Q: The target is a PIN domain-containing protein from Candidatus Roizmanbacteria: MKKILIDTDILINYSHGYNKELVGLLERQENNKIQLYINPIITAEFLNDKKLKNKNQSINIEEFLSLFSTANVNKETGIIAGKLLRENQIPFLADAFIAATGLQFGLELYTNNRKHFKNIKELRLFTP

The starting nanobody, numbered sequentially along its chain, is: EVQLVESGGGLVQAGGSLRLSCVASGIKSLSLGMAWYRQPPGNERDWVATILIKFPFYADSVKGRFTVSRDNAKNTLYLQMNSLEPEDTATYYCWDGGRDIWGQGTLVTVSS

Backbone model:
Amino acid sequence: MKKILIDTDILINYSHGYNKELVGLLERQENNKIQLYINPIITAEFLNDKKLKNKNQSINIEEFLSLFSTANVNKETGIIAGKLLRENQIPFLADAFIAATGLQFGLELYTNNRKHFKNIKELRLFTP
Amino acid sequence: EVQLVESGGGLVQAGGSLRLSCVASGIKSLSLGMAWYRQPPGNERDWVATILIKFPFYADSVKGRFTVSRDNAKNTLYLQMNSLEPEDTATYYCWDGGRDIWGQGTLVTVSS
């Protein structure tokens, strides 16, 4: 079963109508073909999206995020993220934790920011 | 054969309301993700609203005025359009995201 970590930009673009592929992934998850993940960094970034704060109040963002499994951040994640930063493989802390989550849990990363991550040797990038 | 058929379009004065329906046939259930798009005259097709299971998302231009909903027992997607403006004039299309199929469209004309 393929396991996919969904980066924040995918969730934001979907909520604004720019990414139709997420619907197909959620259908495949419903049919037990794949498993979709987020981590606490992605959760925090999505909750902080200003356009979602200004949408009508019928959206329960936390309930929406519950459609995805959570890959938790822990000490090992921090060690992996720190090595990525120290070795200049990724310049931003949030991206380092997203990449580290993918590496730690064997998840393929789905992101529109592929150039930020493609040079991380053991991190696989998902193509829909 | 799976088909999506939109209805409920028509001519309405600015400030008015319309309710669009999209009935799916040839299937047991709607896909998890369903959406409305619109194509204004002479322009590209624009996203209006998506409903994923029960979670709606709206384009900025329609939020607070439009409500997307679904009735899974009737295999029907709805778009309630309130406070209509002339800029809302377009052909409205239903999209089934799981199957990547489109309806034929229903024309909405908002006069000033």

A: Every structure here, and every gain, loss or lack of change, is computed rather than measured.

Q: The first candidate carries L30M in the binder's CDR1. What does that swap do?

A: L30 has no consistent contact with the target, and the swap is predicted to be tolerated, with no real gain. Methionine finds no partner either, which probably explains the neutral result, although binder W47 loses its contact with target S15. The starting design remains the incumbent.

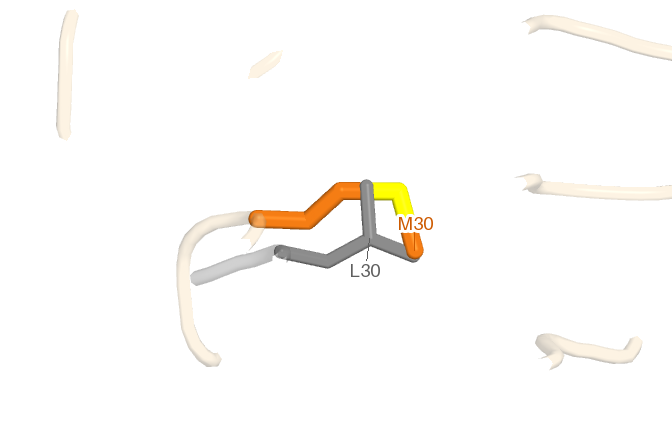
L30M, with the old side chain gray and the new one orange; target residues, blue in close-ups, are too distant to appear here. Here and below, any dashes link polar atoms that lie close in one sampled model; the text goes by what most predictions agree on, which may be fewer bonds.

Q: What about G98N, in CDR3?

A: The glycine only grazes target V23 and E27. Replacing it is expected to enhance affinity. Asparagine rests against E27, so the gain plausibly comes from putting a polar side chain beside a charged surface that glycine could hardly reach. This candidate becomes the incumbent.

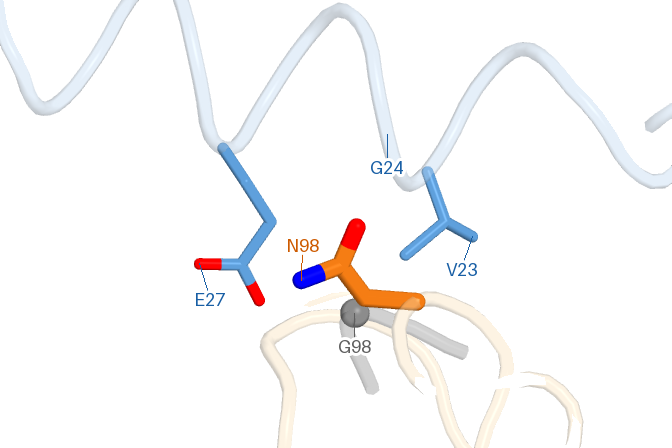
G98N beside target V23, G24 and E27.

Q: And G97R, one position earlier?

A: G97 lies at the edge of contact with target K20 and V23. Arginine here is predicted to be severely damaging, and no reliable binding arrangement emerges. There are no new contacts to interpret, but a positive side chain close to the positive K20 may be repelled. The incumbent keeps G97.

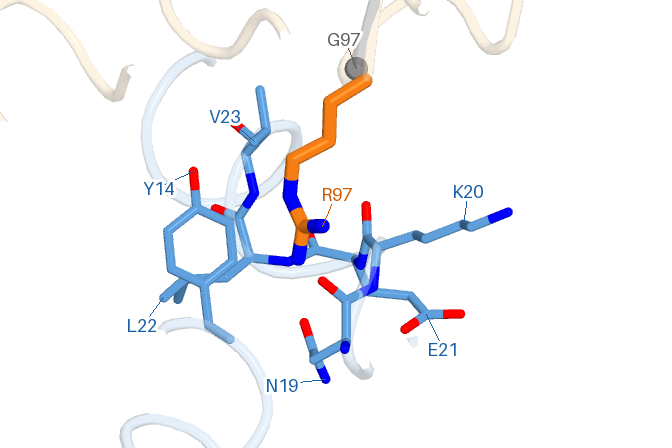
G97R laid onto the earlier design's pose, near target Y14, K20 and V23.

Q: How does L30M fare with N98 in place?

A: Binder L30 still has no lasting partner on the target, and the swap is expected to leave affinity about the same. M30 makes no steady contact either, so the change in CDR3 seems not to have given this position a role. The incumbent stands.

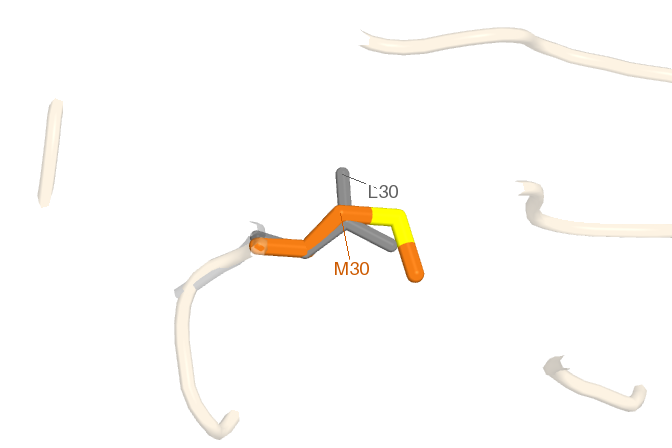
L30M, with no target residue near enough to draw.

Q: What happens with F55S, in CDR2?

A: F55 lies against E63, F64 and L67 on a target helix. The swap is predicted to destabilize the complex greatly, leaving the binder without a dependable placement. Serine is small and polar, so it probably cannot replace the ring's hydrophobic contact with F64 and L67. F55 stays.

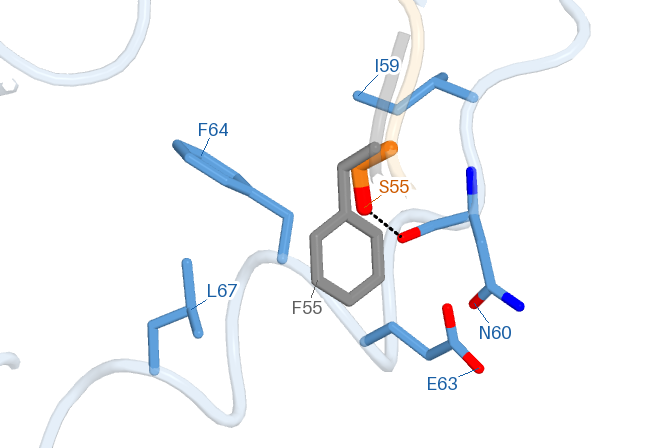
F55S with target residues including E63, F64 and L67.

Q: And F55Y at the same position?

A: This replaces the same ring against target E63, F64 and L67, and it too is expected to hurt badly. No trustworthy model of the complex results. Tyrosine adds only a hydroxyl, which suggests that the patch either lacks room for it or penalizes burying a polar group. The incumbent is unchanged.

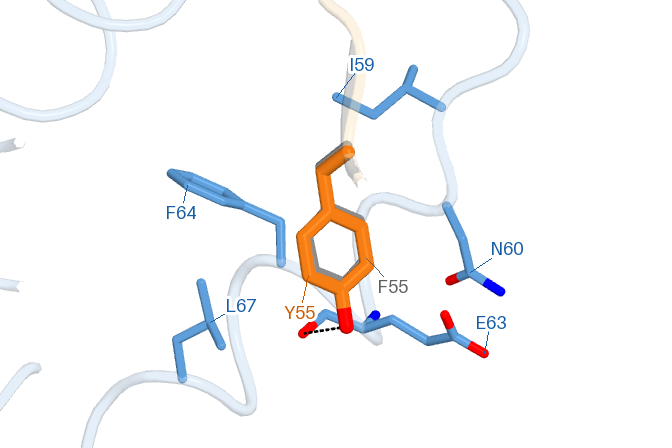
F55Y among target I59, N60, E63, F64 and L67.

Q: What does F57H do, further along CDR2?

A: In the incumbent, F57 touches target Y14, S15 and F64. With histidine, the modelled interface deteriorates. H57 still meets Y14 and S15 and hydrogen-bonds to the backbone of target Y14 and G17, but it loses F64. Elsewhere, the backbone of binder G33 hydrogen-bonds to target Y18, binder A35 touches that tyrosine, and binder T50 bonds to the target's G17 backbone.

Polar groups must shed water to pair up, so these new bonds may not repay the lost hydrophobic contact. F57 is retained.

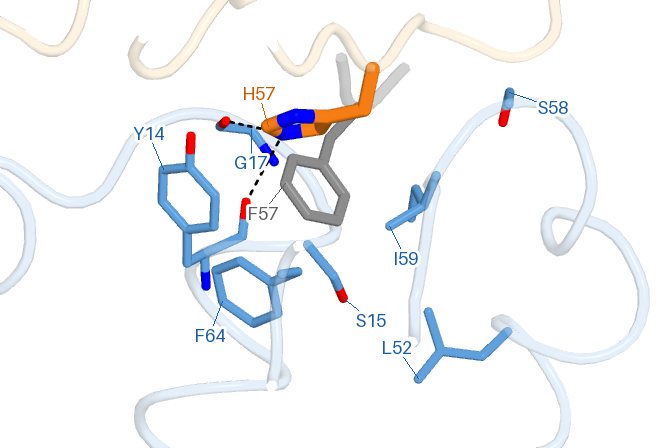
F57H with target residues including Y14, S15, G17 and F64.

Q: How about L52Y, also in CDR2?

A: Binder L52 sits against a hydrophobic cluster formed by target Y14, L26 and F64. Tyrosine is expected to reduce affinity. It contacts target V23, L26, E27 and L67 and hydrogen-bonds to the L26 backbone, giving up Y14 and F64. Nearby, binder L32 trades target L26 for E30, binder I53 loses target L67, and the backbone of binder G33 gains a hydrogen bond to target E27. The larger ring apparently fits the leucine's site poorly and disturbs its neighbors. The incumbent keeps leucine.

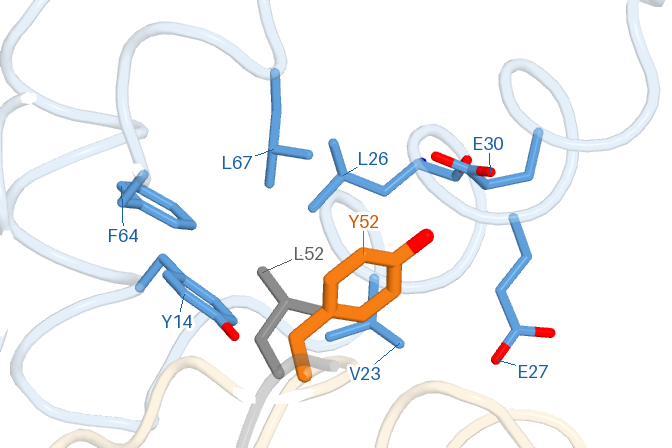
L52Y with target residues including Y14, L26, E27, F64 and L67.

Q: What comes of S31E, in CDR1?

A: S31 just brushes target E27. The swap is predicted to be highly damaging, and the binder cannot be placed with confidence. Repulsion between the new glutamate and E27 is a reasonable explanation, though there is no reliable structure to confirm it. Serine remains.

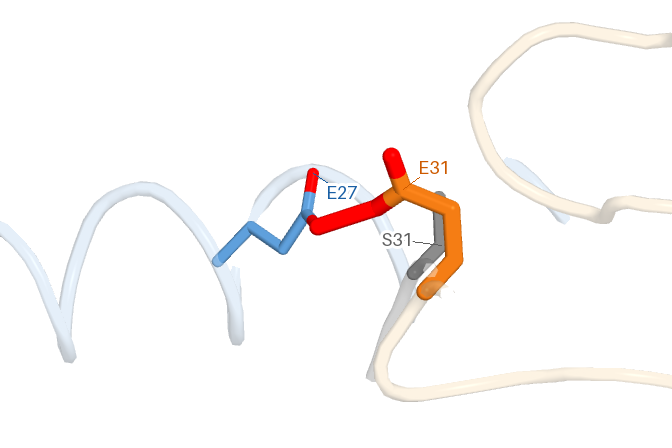
S31E next to target E27.

Q: What if S31D and L52V come together?

A: Binder S31 lightly touches target E27, while binder L52 meets target Y14, L26 and F64. The pair is expected to reduce affinity sharply, and no convincing complex emerges. Aspartate may repel E27, and the shorter valine may underfill the hydrophobic site, but this candidate cannot separate those effects. Neither swap is carried forward.

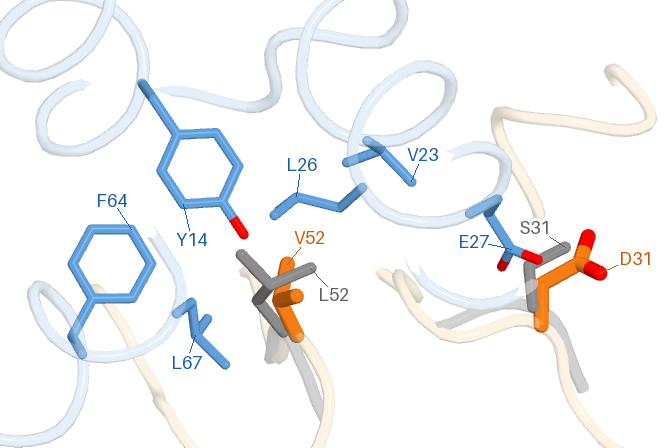
S31D and L52V with target residues including Y14, L26, E27 and F64.

Q: Back in CDR3, what is the effect of G97D?

A: The glycine makes only glancing contact with target K20 and V23. Aspartate is predicted to stabilize the complex substantially. It settles against V23, a contact that hardly accounts for so large a gain. A favorable charge near K20 may contribute, which would fit the opposite result with arginine, although no salt bridge appears. The new incumbent carries D97 and N98.

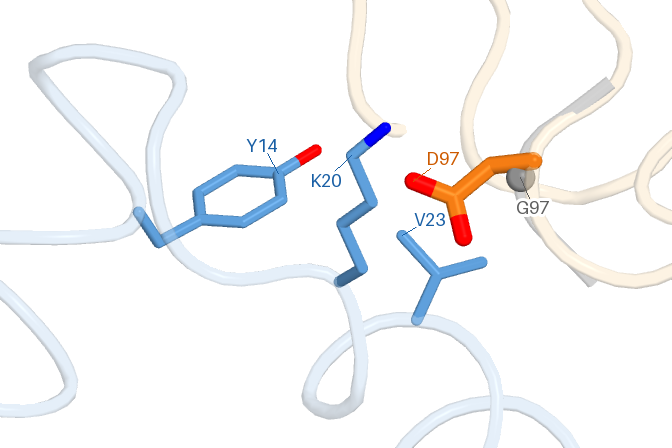
G97D near target Y14, K20 and V23.

Q: The next candidate combines L32I in CDR1 with D97G. How does it compare?

A: Binder L32 contacts target L26 and E27, with a backbone hydrogen bond to E27, and D97 touches target V23. The modelled interface deteriorates markedly. I32 preserves the leucine's contacts, whereas G97 only skims target Y18 and K20. Binder W95 gains contact with Y18, and binder N98 hydrogen-bonds to E27.

Losing the aspartate is the likelier cause, since that undoes the previous large gain, but the effect of L32I alone is unknown. The incumbent holds.

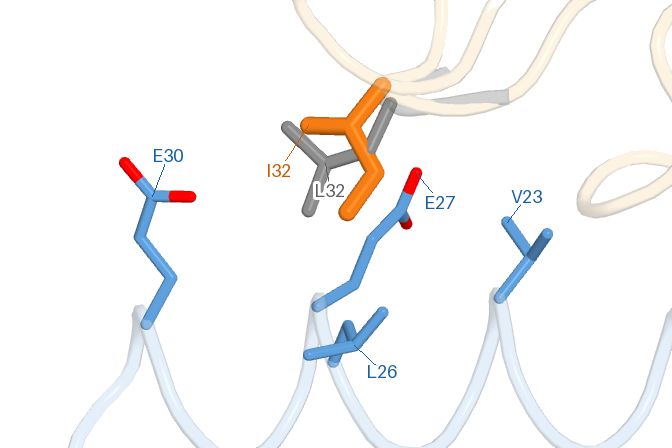
L32I with target V23, L26, E27 and E30.

Q: And N98G, with D97 present?

A: N98 leans on target E27. Returning to glycine is predicted to be tolerated, with little change either way. G98 has only faint contact with target V23 and E27. The asparagine's earlier benefit seems to matter less once D97 is there, so a swap's value can depend on its neighbors. With no gain from the change, the incumbent keeps N98.

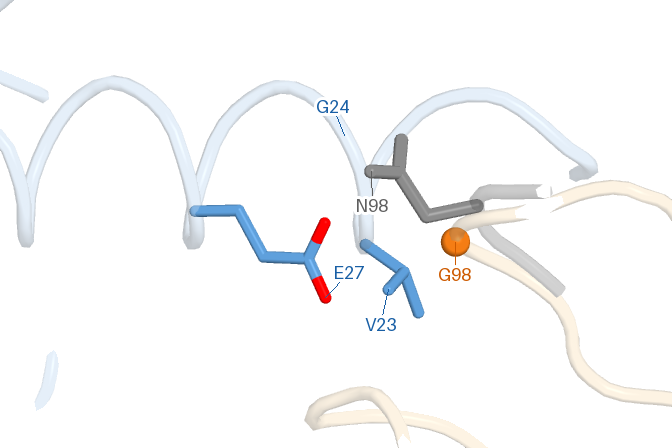
N98G beside target V23, G24 and E27.

Q: What does K28T do in CDR1?

A: Binder K28 has no persistent contact with the target. The swap is expected neither to help nor to hurt. Threonine also stays clear, so the lost charge and length probably matter little to the interface. K28 stays.

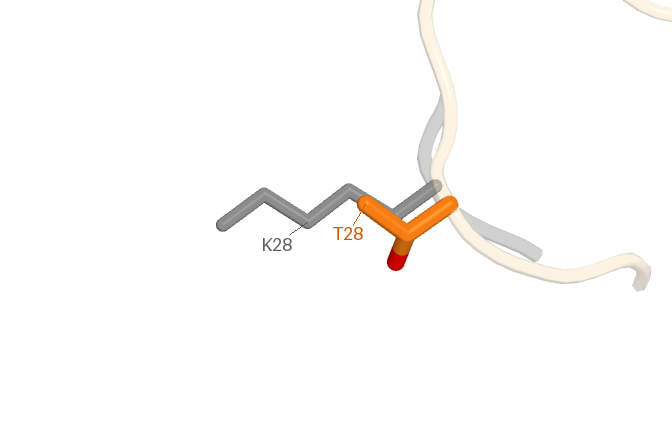
K28T, with no target residue within drawing distance.

Q: How does F55H fare?

A: F55 still covers target E63, F64 and L67. Histidine is predicted to destabilize the complex severely, and no credible bound arrangement is found. Its ring is smaller and more polar than phenylalanine's. Together with the serine and tyrosine results, this suggests that the site needs a nonpolar surface and that a ring alone is not enough. The incumbent is unchanged.

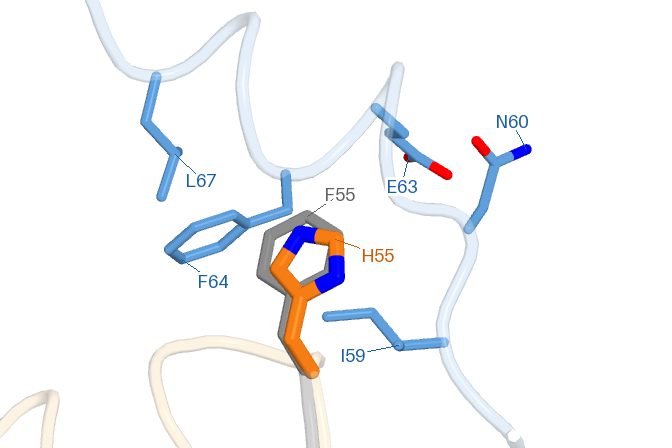
F55H laid onto the earlier design's pose, near target E63, F64 and L67.

Q: What about L30M together with D97E?

A: Binder L30 has no steady partner, and D97 rests on target V23. This combination is predicted to be advantageous. M30 remains without a steady contact, but E97 keeps V23 and also reaches target Y14, touching it and forming a hydrogen bond. Binder N98 gains a hydrogen bond to target E27.

Glutamate's extra methylene plausibly extends its reach while preserving the negative charge. L30M alone is neutral in earlier candidates, which points to D97E, although that swap is not tested by itself. Both pass into the new incumbent.

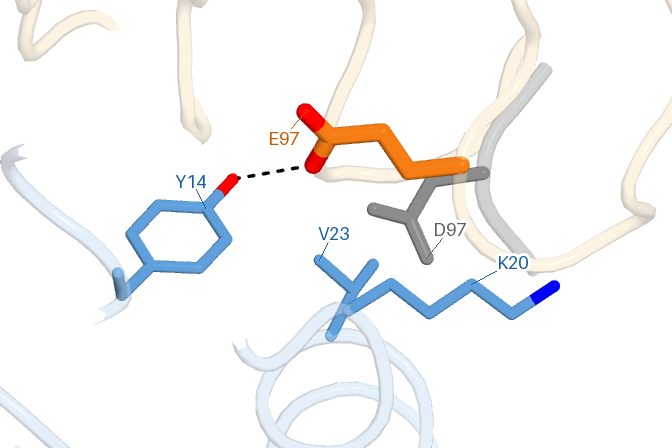
D97E near target Y14, K20 and V23.

Q: What happens with N98P next door?

A: N98 now both touches target E27 and hydrogen-bonds to it. Proline is expected to hurt. It contacts target V23 and E27, and binder L52 also picks up V23, but the hydrogen bond to E27 is gone. Binder E97 loses both its bond and its contact with target Y14. Proline's constrained backbone may reshape the loop enough to pull the glutamate away. N98 is kept.

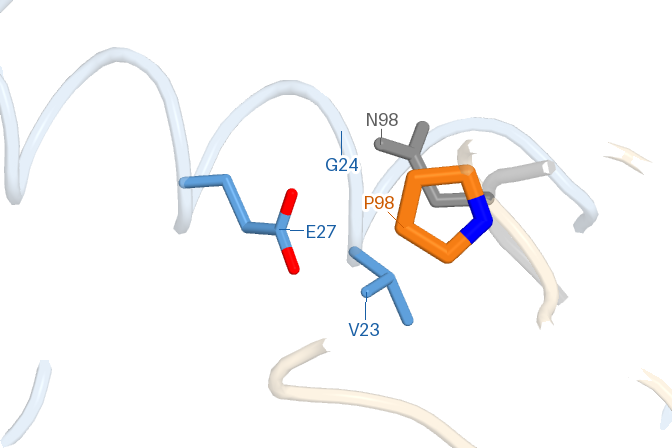
N98P beside target V23, G24 and E27.

Q: And P56I, in CDR2?

A: P56 has only marginal contact with target Q57. The swap is expected to reduce affinity greatly. Isoleucine touches Q57 just as lightly, so the contacts do not explain the result. One possibility is that proline holds the loop in a shape that presents binder F55 and F57 to the target. The incumbent retains it.

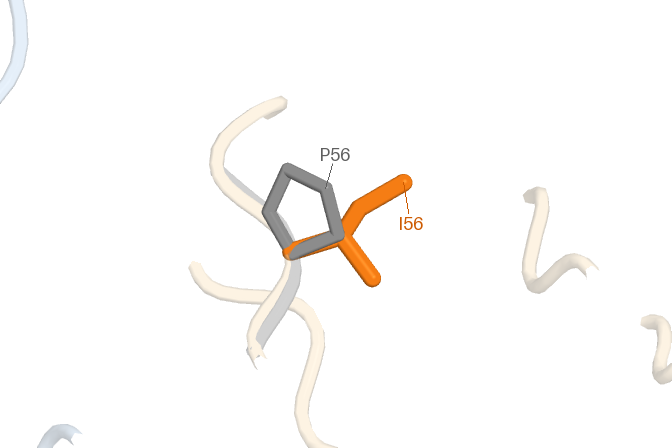
P56I, with no target residue close enough to show.

Q: What does F55V do?

A: It replaces the ring lying against target E63, F64 and L67, and the modelled interface deteriorates. V55 keeps E63 and F64 and adds target N60, but loses L67, which binder L52 now touches. The predicted loss is milder than with serine, tyrosine or histidine, though those come from earlier incumbents. Valine probably has suitable nonpolar chemistry but too little reach. F55 stays.

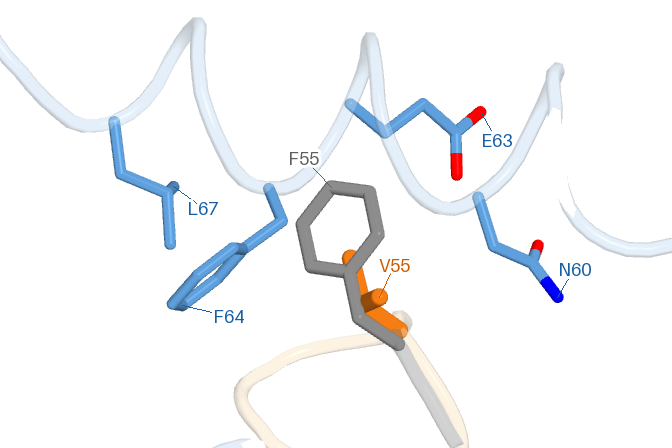
F55V with target N60, E63, F64 and L67.

Q: Which design comes out best overall?

A: The incumbent carrying L30M, G97E and G98N relative to the start. Together these swaps are expected to enhance affinity greatly, and the interface is predicted with confidence. Its sequence is: EVQLVESGGGLVQAGGSLRLSCVASGIKSMSLGMAWYRQPPGNERDWVATILIKFPFYADSVKGRFTVSRDNAKNTLYLQMNSLEPEDTATYYCWDENRDIWGQGTLVTVSS

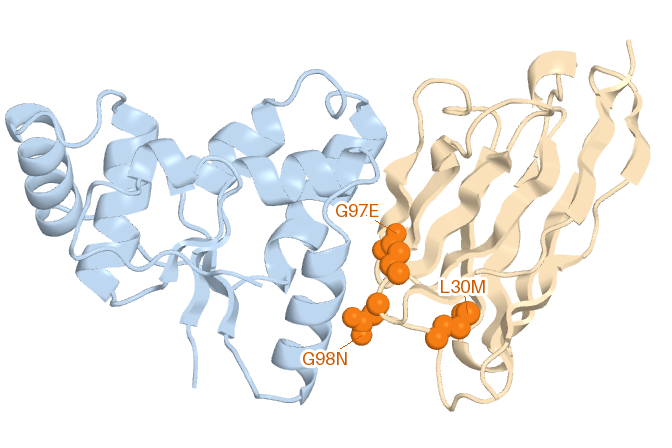
The whole final complex, with the target pale blue, the binder pale orange and the side chains changed by L30M, G97E and G98N as orange spheres.

Q: What does this target want from a binder?

A: The predictions favor a hydrophobic CDR2 that closely fits target Y14, L26, F64 and L67. That means leucine at binder position 52 and phenylalanine at 55 and 57, with P56 retained, possibly for loop shape. Beside them, binder I53 touches target L67 and binder K54 forms a salt bridge with target E63.

Around this core, binder L32 meets target L26 and E27, T50 meets target Y14, W47 meets target H16 and G17, and W95 meets target K20. Binder K63, in the framework, touches target N54 and hydrogen-bonds to the backbone of target K51. No candidate tests these supporting residues individually.

In CDR3, the predictions favor an acidic residue at 97, with glutamate reaching target Y14 in the best design. Asparagine at 98 suits target E27, though its benefit depends on context. Binder positions 28 and 30 appear indifferent to the swaps tried.

The changes to avoid in the binder are arginine at 97, proline at 98, an acid at 31 near target E27, tyrosine at 52, isoleucine at 56, histidine at 57, and smaller or more polar residues at 55. In these models, extra hydrogen bonds do not make up for disturbing the hydrophobic fit of CDR2.